# Mutating a nanobody against a thiamine-binding protein

The target is a thiamine-binding protein domain-containing protein from bacteria.

Target sequence: MSVIAELSIFPMDKGVSMSPYVARVVTVIKQSGLAYDFGPMGTTVEGDWDEVMQTVSACYKELEKDCDRIYLTLKVDSRKGRTNGLKGKTDSVAAKLEK

Starting nanobody, the first baseline, numbered sequentially from its first residue: EVQLVESGGGLVQAGGSLRLSCAASGFTVSSNTMYWYRQAPGKEREWVAAILDDGTTLYADSVKGRFTISRDNSKNTVYLQMNSLKPEDTAVYYCNVLLFPRPPVFEDYWGQGTQVTVSS

All structures and all changes in binding described here were computed, and none was measured in the lab.

1. The first variant carried Y35W/L58I. In the baseline, Y35 in CDR1 hydrogen-bonded to target R24 and E62 and lay against both, as well as K65. L58 in CDR2 rested on target P20 and Y21. As for Y35W/L58I, the binder ended up with far worse predicted binding, so the baseline stayed as it was. The model could not settle on a reliable placement, leaving no new contacts to read. Tryptophan is bulkier than tyrosine and lacks its hydroxyl, which may have cost the polar contacts, but L58I changed too and the two effects cannot be separated.

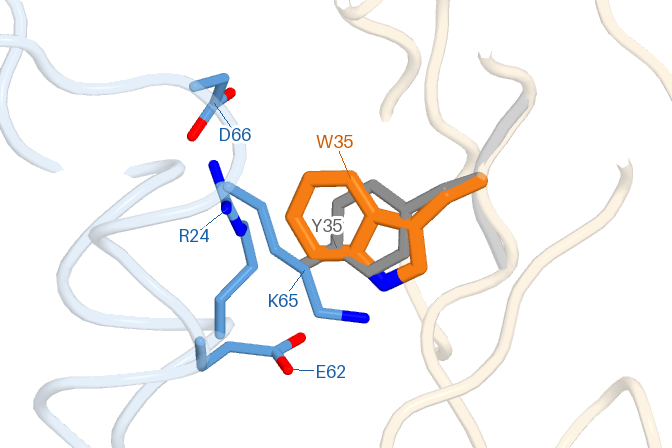
Close-up of Y35W laid onto the earlier design's pose, with the old side chain in gray, the new one in orange, and target residues R24, E62, K65 and D66 in blue. The close-ups each come from a single predicted structure, whose polar contacts are dashed; only those that persist from model to model count as bonds in the text.

2. The next variant combined Y35N with D53E. Y35 made the same contacts with target R24, E62 and K65, while D53 in CDR2 hydrogen-bonded to target T27. When Y35N/D53E was introduced into the baseline, predicted binding to the target was severely weakened, and neither mutation was kept. No trustworthy interface emerged. Asparagine has no aromatic ring, so it probably could not cover the surface that Y35 had covered. The share owed to D53E, which keeps the charge but lengthens the side chain, is unknown.

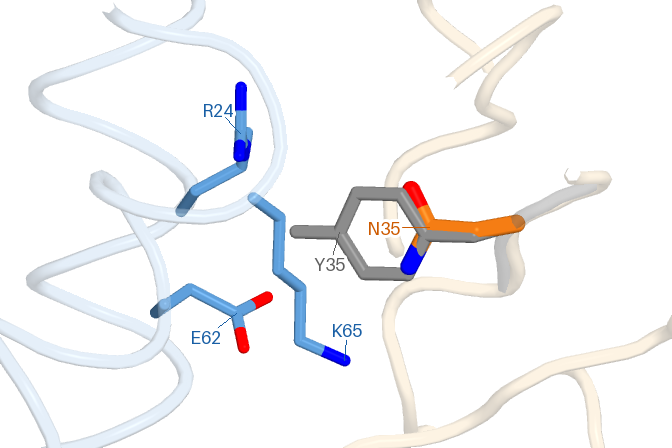
Close-up of Y35N laid onto the earlier design's pose, with target residues R24, E62 and K65.

3. F100T/D108F altered two CDR3 positions. F100 sat against target V28, Q31, S32 and A58, and D108 formed a salt bridge with target K65. F100T/D108F yielded a binder that, compared to the baseline, was predicted to grip the target less firmly, so the baseline was retained. T100 touched only Q31. F108 reached A58, K61, E62 and K65, but as a phenylalanine it could not form the salt bridge. The binder also shifted on the target: S31 lost its backbone hydrogen bond to Q31, and Y35 lost its hydrogen bonds to R24 and E62. Y37 gained hydrogen bonds to those same two residues, and T33 moved against T27. The loss of nonpolar contact at position 100 may have contributed.

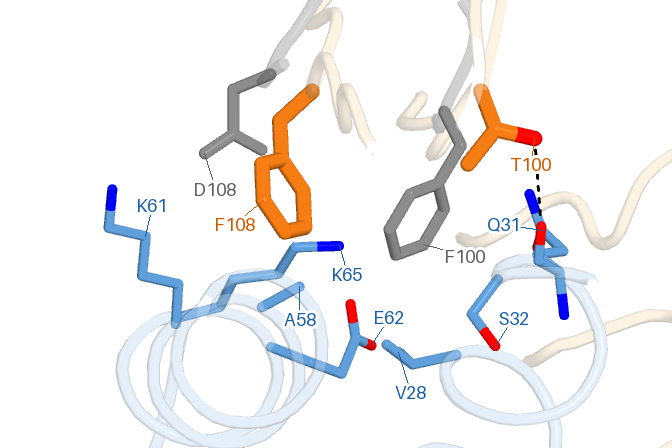
Close-up of F100T and D108F, with target residues V28, Q31, S32, A58, K61, E62 and K65.

4. S31V/Y35E fell entirely within CDR1. S31 made a hydrogen bond to target Q31 through its backbone, and Y35 contacted target R24, E62 and K65 as before. Per the model, binding after S31V/Y35E, relative to the baseline, moved sharply downward, and the baseline did not change. The new interface could not be resolved with any confidence. Glutamate would bring a negative charge close to target E62, also negative, so repulsion is a plausible contributor. S31V may have mattered as well.

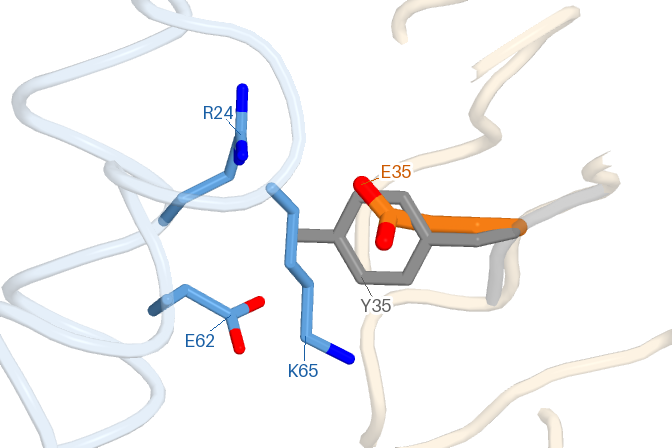
Close-up of Y35E laid onto the earlier design's pose, with target residues R24, E62 and K65.

5. Y35N returned, this time beside F100Y. Y35 bridged target R24 and E62 and lay along K65. F100 filled a patch made by target V28, Q31, S32 and A58. As for Y35N/F100Y, the binder ended up with much poorer predicted binding, and the baseline carried on unchanged. Its contacts could not be assigned. Y35N had now appeared in two heavily weakened variants, each time with a different partner. That makes it a suspect, though F100Y, which adds a polar hydroxyl, was not tested alone.

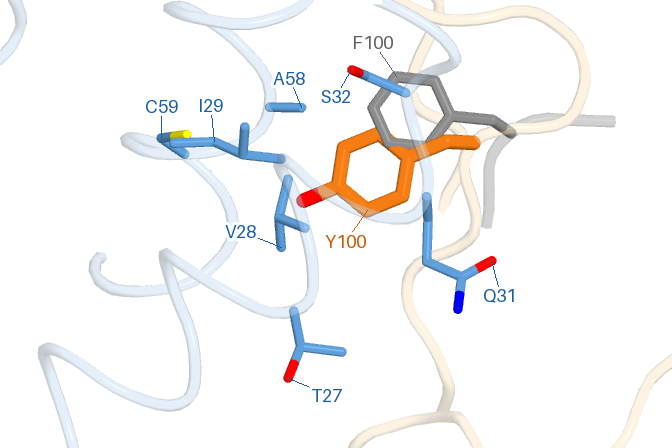
Close-up of F100Y laid onto the earlier design's pose, with target residues T27, V28, I29, Q31, S32, A58 and C59.

6. T33K/Y35W again touched CDR1. T33 leaned on target R24, next to Y35 with its contacts to R24, E62 and K65. When T33K/Y35W was introduced into the baseline, predicted binding was greatly reduced, and both mutations were dropped. The model offered no dependable arrangement of the complex. Lysine at position 33 would place a positive charge near the positively charged R24, which was probably unfavorable. Y35W might have been damaging by itself.

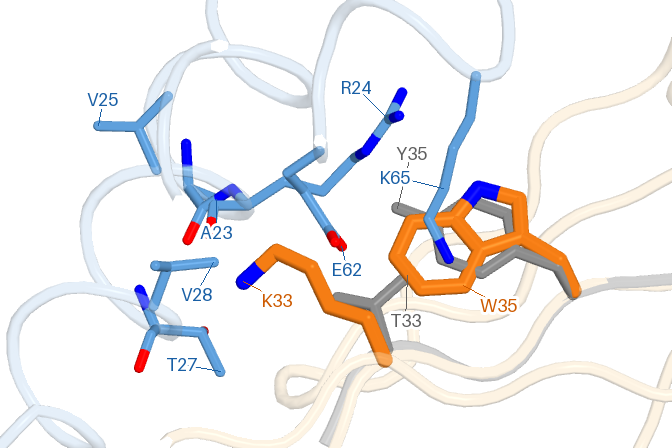
Close-up of Y35W and T33K laid onto the earlier design's pose, with target residues A23, R24, V25, T27, V28, E62 and K65.

7. The next variant was N32Y/F100Q. N32 in CDR1 only grazed target T27 and Q31, whereas F100 was in full contact with target V28, Q31, S32 and A58. N32Y/F100Q yielded a binder that, compared to the baseline, was predicted to grip the target far less firmly. The baseline remained in place. No new contacts could be read. Glutamine is polar, a likely mismatch for the nonpolar V28 and A58, although the much larger side chain at position 32 could also have interfered.

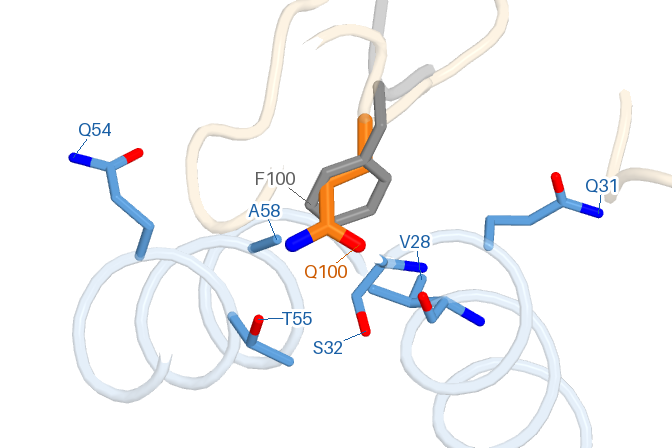
Close-up of F100Q laid onto the earlier design's pose, with target residues V28, Q31, S32, Q54, T55 and A58.

8. L52Q/D53G changed two neighbors in CDR2. L52 lay on target P20 and R24, and D53 hydrogen-bonded to target T27. Per the model, binding after L52Q/D53G, relative to the baseline, moved a long way downward, and the baseline stood. The complex was not placed reliably. Glycine has no side chain with which to replace D53's hydrogen bond, which may explain part of the loss. L52Q, which swaps a nonpolar side chain for a polar one, may explain another part.

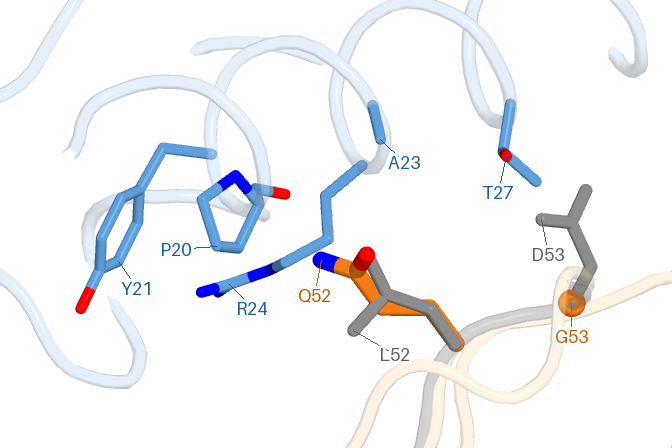
Close-up of L52Q and D53G laid onto the earlier design's pose, with target residues P20, Y21, A23, R24 and T27.

9. N32S/V105R paired two residues at the edge of the interface. N32 brushed target T27 and Q31, and V105 in CDR3 made slight contact with target Q54. As for N32S/V105R, the binder ended up with better predicted binding, and it became the new baseline. S32 now hydrogen-bonded to Q31, while R105 still made only slight contact with Q54. Elsewhere, L98 came to rest on target A58. The small, polar serine may have suited the spot beside Q31, but the variant does not show how much R105 contributed.

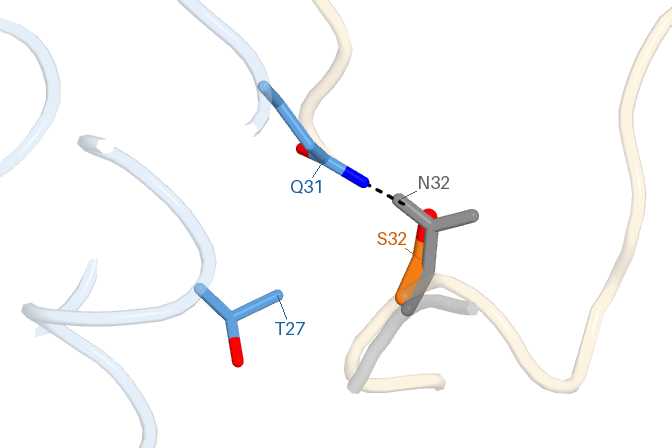
Close-up of N32S, with target residues T27 and Q31.

10. L52S/F106W was built on that new baseline. L52 covered target P20 and R24, and F106 in CDR3 nestled among target Q54, S57, A58 and K61. When L52S/F106W was introduced into the baseline, predicted binding was badly weakened, and the baseline was left alone. Its binding arrangement stayed unclear. Serine is smaller and more polar than leucine, so nonpolar contact with P20 was probably lost. The larger tryptophan at position 106 may have been a second problem.

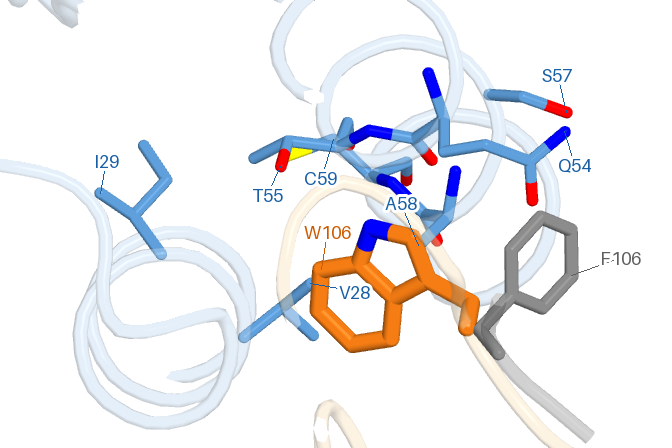
Close-up of F106W laid onto the earlier design's pose, with target residues V28, I29, Q54, T55, S57, A58 and C59.

11. The mutations S32K/L58A came next. S32 hydrogen-bonded to target Q31, and L58 covered target P20 and Y21. S32K/L58A yielded a binder that, compared to the baseline, was predicted to hold the target far less firmly, so neither mutation was carried forward. The interface could not be modelled with confidence. Alanine offers less nonpolar surface than leucine, a possible cause. Lysine, long and charged, is another, and nothing here separates them.

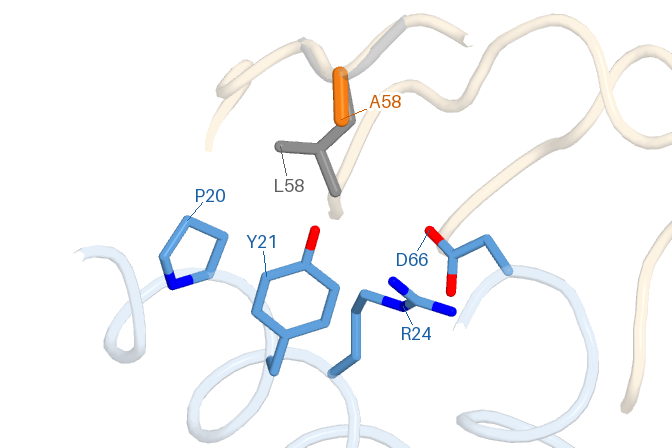
Close-up of L58A laid onto the earlier design's pose, with target residues P20, Y21, R24 and D66.

12. D53N/P104A modified CDR2 and CDR3. D53 hydrogen-bonded to target T27, and P104 rested on target E51 and Q54. Per the model, binding after D53N/P104A, relative to the baseline, moved upward, and this variant became the baseline. N53 kept the hydrogen bond to T27. A104 formed a backbone-to-backbone hydrogen bond with target S32 and touched L34 and E51, no longer Q54. W47 in the framework also gained contact with target K65. Alanine's smaller size may have allowed the closer fit at position 104, but the gain belongs to the pair.

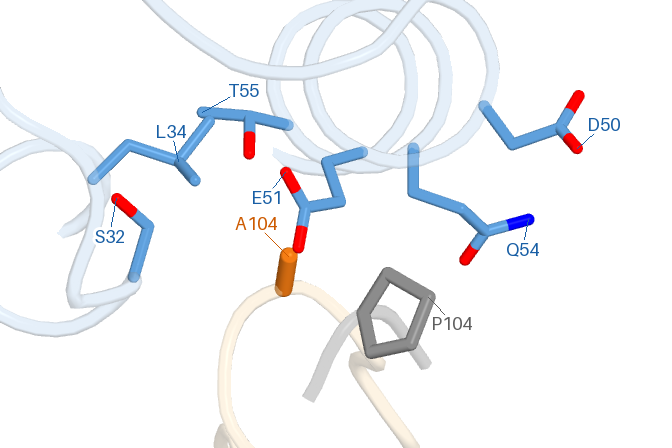
Close-up of P104A, with target residues S32, L34, D50, E51, Q54 and T55.

13. L58F/A104K followed. L58 still covered target P20 and Y21, and A104 held its backbone hydrogen bond to target S32 beside L34 and E51. As for L58F/A104K, the binder ended up with drastically worse predicted binding, and the baseline was kept. No credible set of contacts was available. Lysine is far larger than alanine and may not have fitted in the same space, even with the oppositely charged E51 nearby. The bulkier F58 is an equally open explanation.

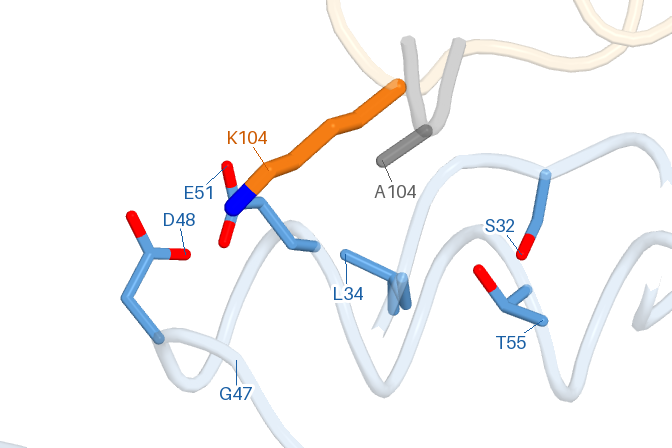
Close-up of A104K laid onto the earlier design's pose, with target residues S32, L34, G47, D48, E51 and T55.

14. S32G/L58I revisited two positions. The binder's S32 hydrogen-bonded to target Q31, and L58 lay on target P20 and Y21. When S32G/L58I was introduced into the baseline, predicted binding fell heavily, and the mutations were discarded. The model could not say with confidence how this variant would sit. Glycine lacks the side chain that had hydrogen-bonded to Q31, a probable loss. L58I keeps the size and nonpolar character of leucine but changes its shape, and its effect remains unresolved.

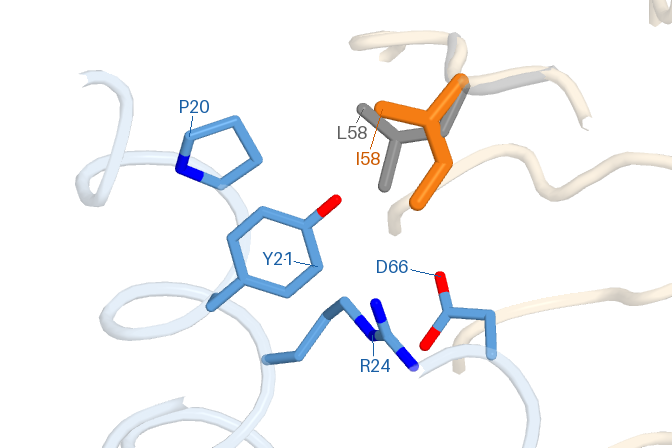
Close-up of L58I laid onto the earlier design's pose, with target residues P20, Y21, R24 and D66.

15. P103R/F106Y changed CDR3 twice. P103 scarcely met target S32, while F106 contacted target Q54, S57, A58 and K61. P103R/F106Y yielded a binder that, compared to the baseline, was predicted to grip the target more firmly, and it became the baseline. R103 formed a salt bridge with target E51, hydrogen-bonded to the backbone of G33 and lay against L34. Y106 kept all of F106's contacts and added a hydrogen bond to S57. The attraction between R103 and E51 probably helped, but the two mutations were not tested apart.

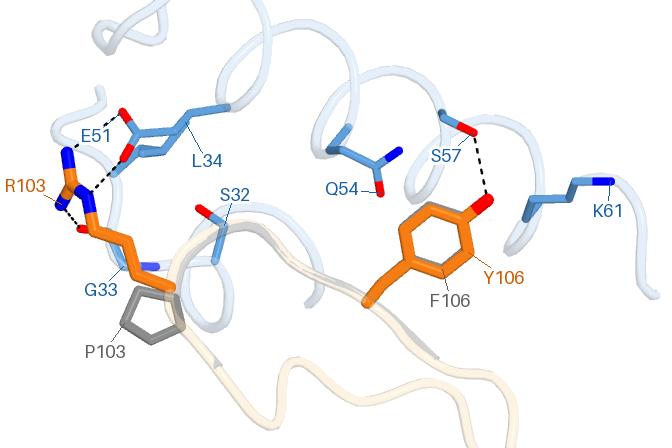
Close-up of F106Y and P103R, with target residues S32, G33, L34, E51, Q54, S57 and K61.

16. F100S/Y106F put phenylalanine back at position 106. F100 still filled the patch at target V28, Q31, S32 and A58, and Y106 had its contacts with Q54, S57, A58 and K61, including the hydrogen bond to S57. Per the model, binding after F100S/Y106F, relative to the baseline, moved steeply downward, and the baseline held. No firm interface was predicted. Since earlier baselines had carried F106 with a well-defined interface, the small, polar S100 is the likelier culprit, though this remains an inference.

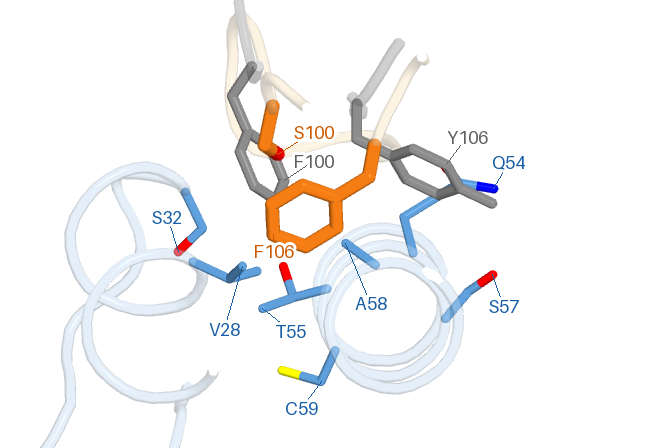
Close-up of Y106F and F100S laid onto the earlier design's pose, with target residues V28, S32, Q54, T55, S57, A58 and C59.

17. S32V/Y106W was tried on the same baseline. By this stage the binder's S32 only skimmed target T27 and Q31, while Y106 kept its contacts with Q54, S57, A58 and K61. As for S32V/Y106W, the binder ended up with far worse predicted binding, and the baseline was not replaced. V32 lay on Q31. W106 touched V28, Q31, S32, Q54, T55 and A58 and hydrogen-bonded to T55, but lost S57 and K61. The whole binder shifted: S31 lost its backbone hydrogen bond to Q31, T33 exchanged R24 for T27 and a backbone hydrogen bond to Q31, W47 moved onto R24, and Y35 lost its hydrogen bond to R24. Tryptophan's greater bulk may have driven the shift.

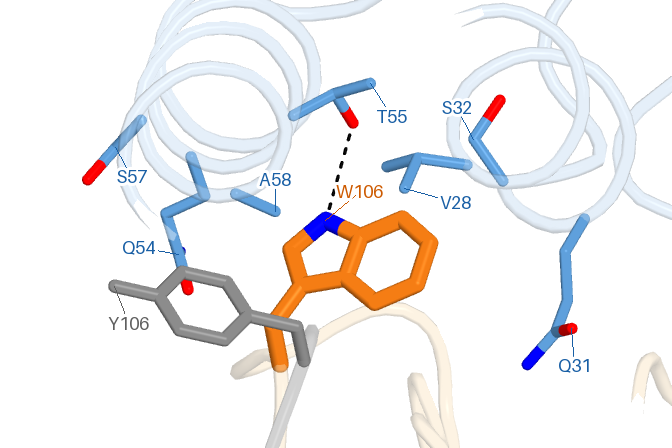
Close-up of Y106W, with target residues V28, Q31, S32, Q54, T55, S57 and A58.

The best design overall was therefore the P103R/F106Y variant, which also carried N32S, V105R, D53N and P104A. It was predicted to bind far better than the starting nanobody.

Final sequence: EVQLVESGGGLVQAGGSLRLSCAASGFTVSSSTMYWYRQAPGKEREWVAAILNDGTTLYADSVKGRFTISRDNSKNTVYLQMNSLKPEDTAVYYCNVLLFPRRARYEDYWGQGTQVTVSS

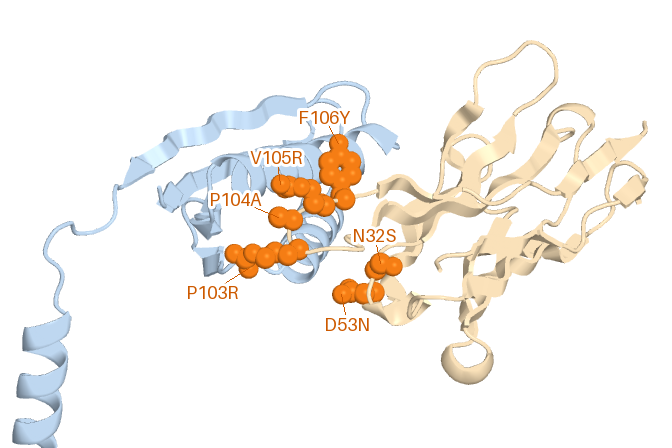
The whole final complex, with the target in pale blue, the binder in pale orange, and the side chains that differ from the start shown as orange spheres.

What does this target want from a binder? The predictions favor keeping Y35, which combines an aromatic ring with hydrogen bonds to target R24 and E62. Tryptophan, asparagine and glutamate there all came with large losses, though always beside another mutation. Position 100 favors phenylalanine against V28, Q31, S32 and A58. Threonine, tyrosine, glutamine and serine, all more polar, appeared only in weakened variants. In CDR2, leucine looks best at 52 and 58, where it covers P20 with R24 or Y21. Even isoleucine and phenylalanine at 58 accompanied large losses, so shape may matter as well as greasiness.

Other positions call for polar or charged groups. Position 53 favors a side chain that can hydrogen-bond to T27: asparagine did so in an improved variant, whereas glycine and the longer glutamate came with losses. Serine is the best supported choice at 32, since tyrosine, lysine, glycine and valine all featured in much weaker variants. Position 104 favors a small residue, with alanine preferred to lysine. Arginine at 103 can pair with E51, and tyrosine at 106 can add a hydrogen bond to S57, where tryptophan twice coincided with large losses. D108 is worth keeping for its salt bridge with K65, on the evidence of a single paired variant.

The predictions warn against polar groups in the patch around V28 and A58, extra positive charge beside R24, negative charge beside E62, and bulk where CDR3 fits closely. Because every variant carried two mutations, these are preferences to test one at a time.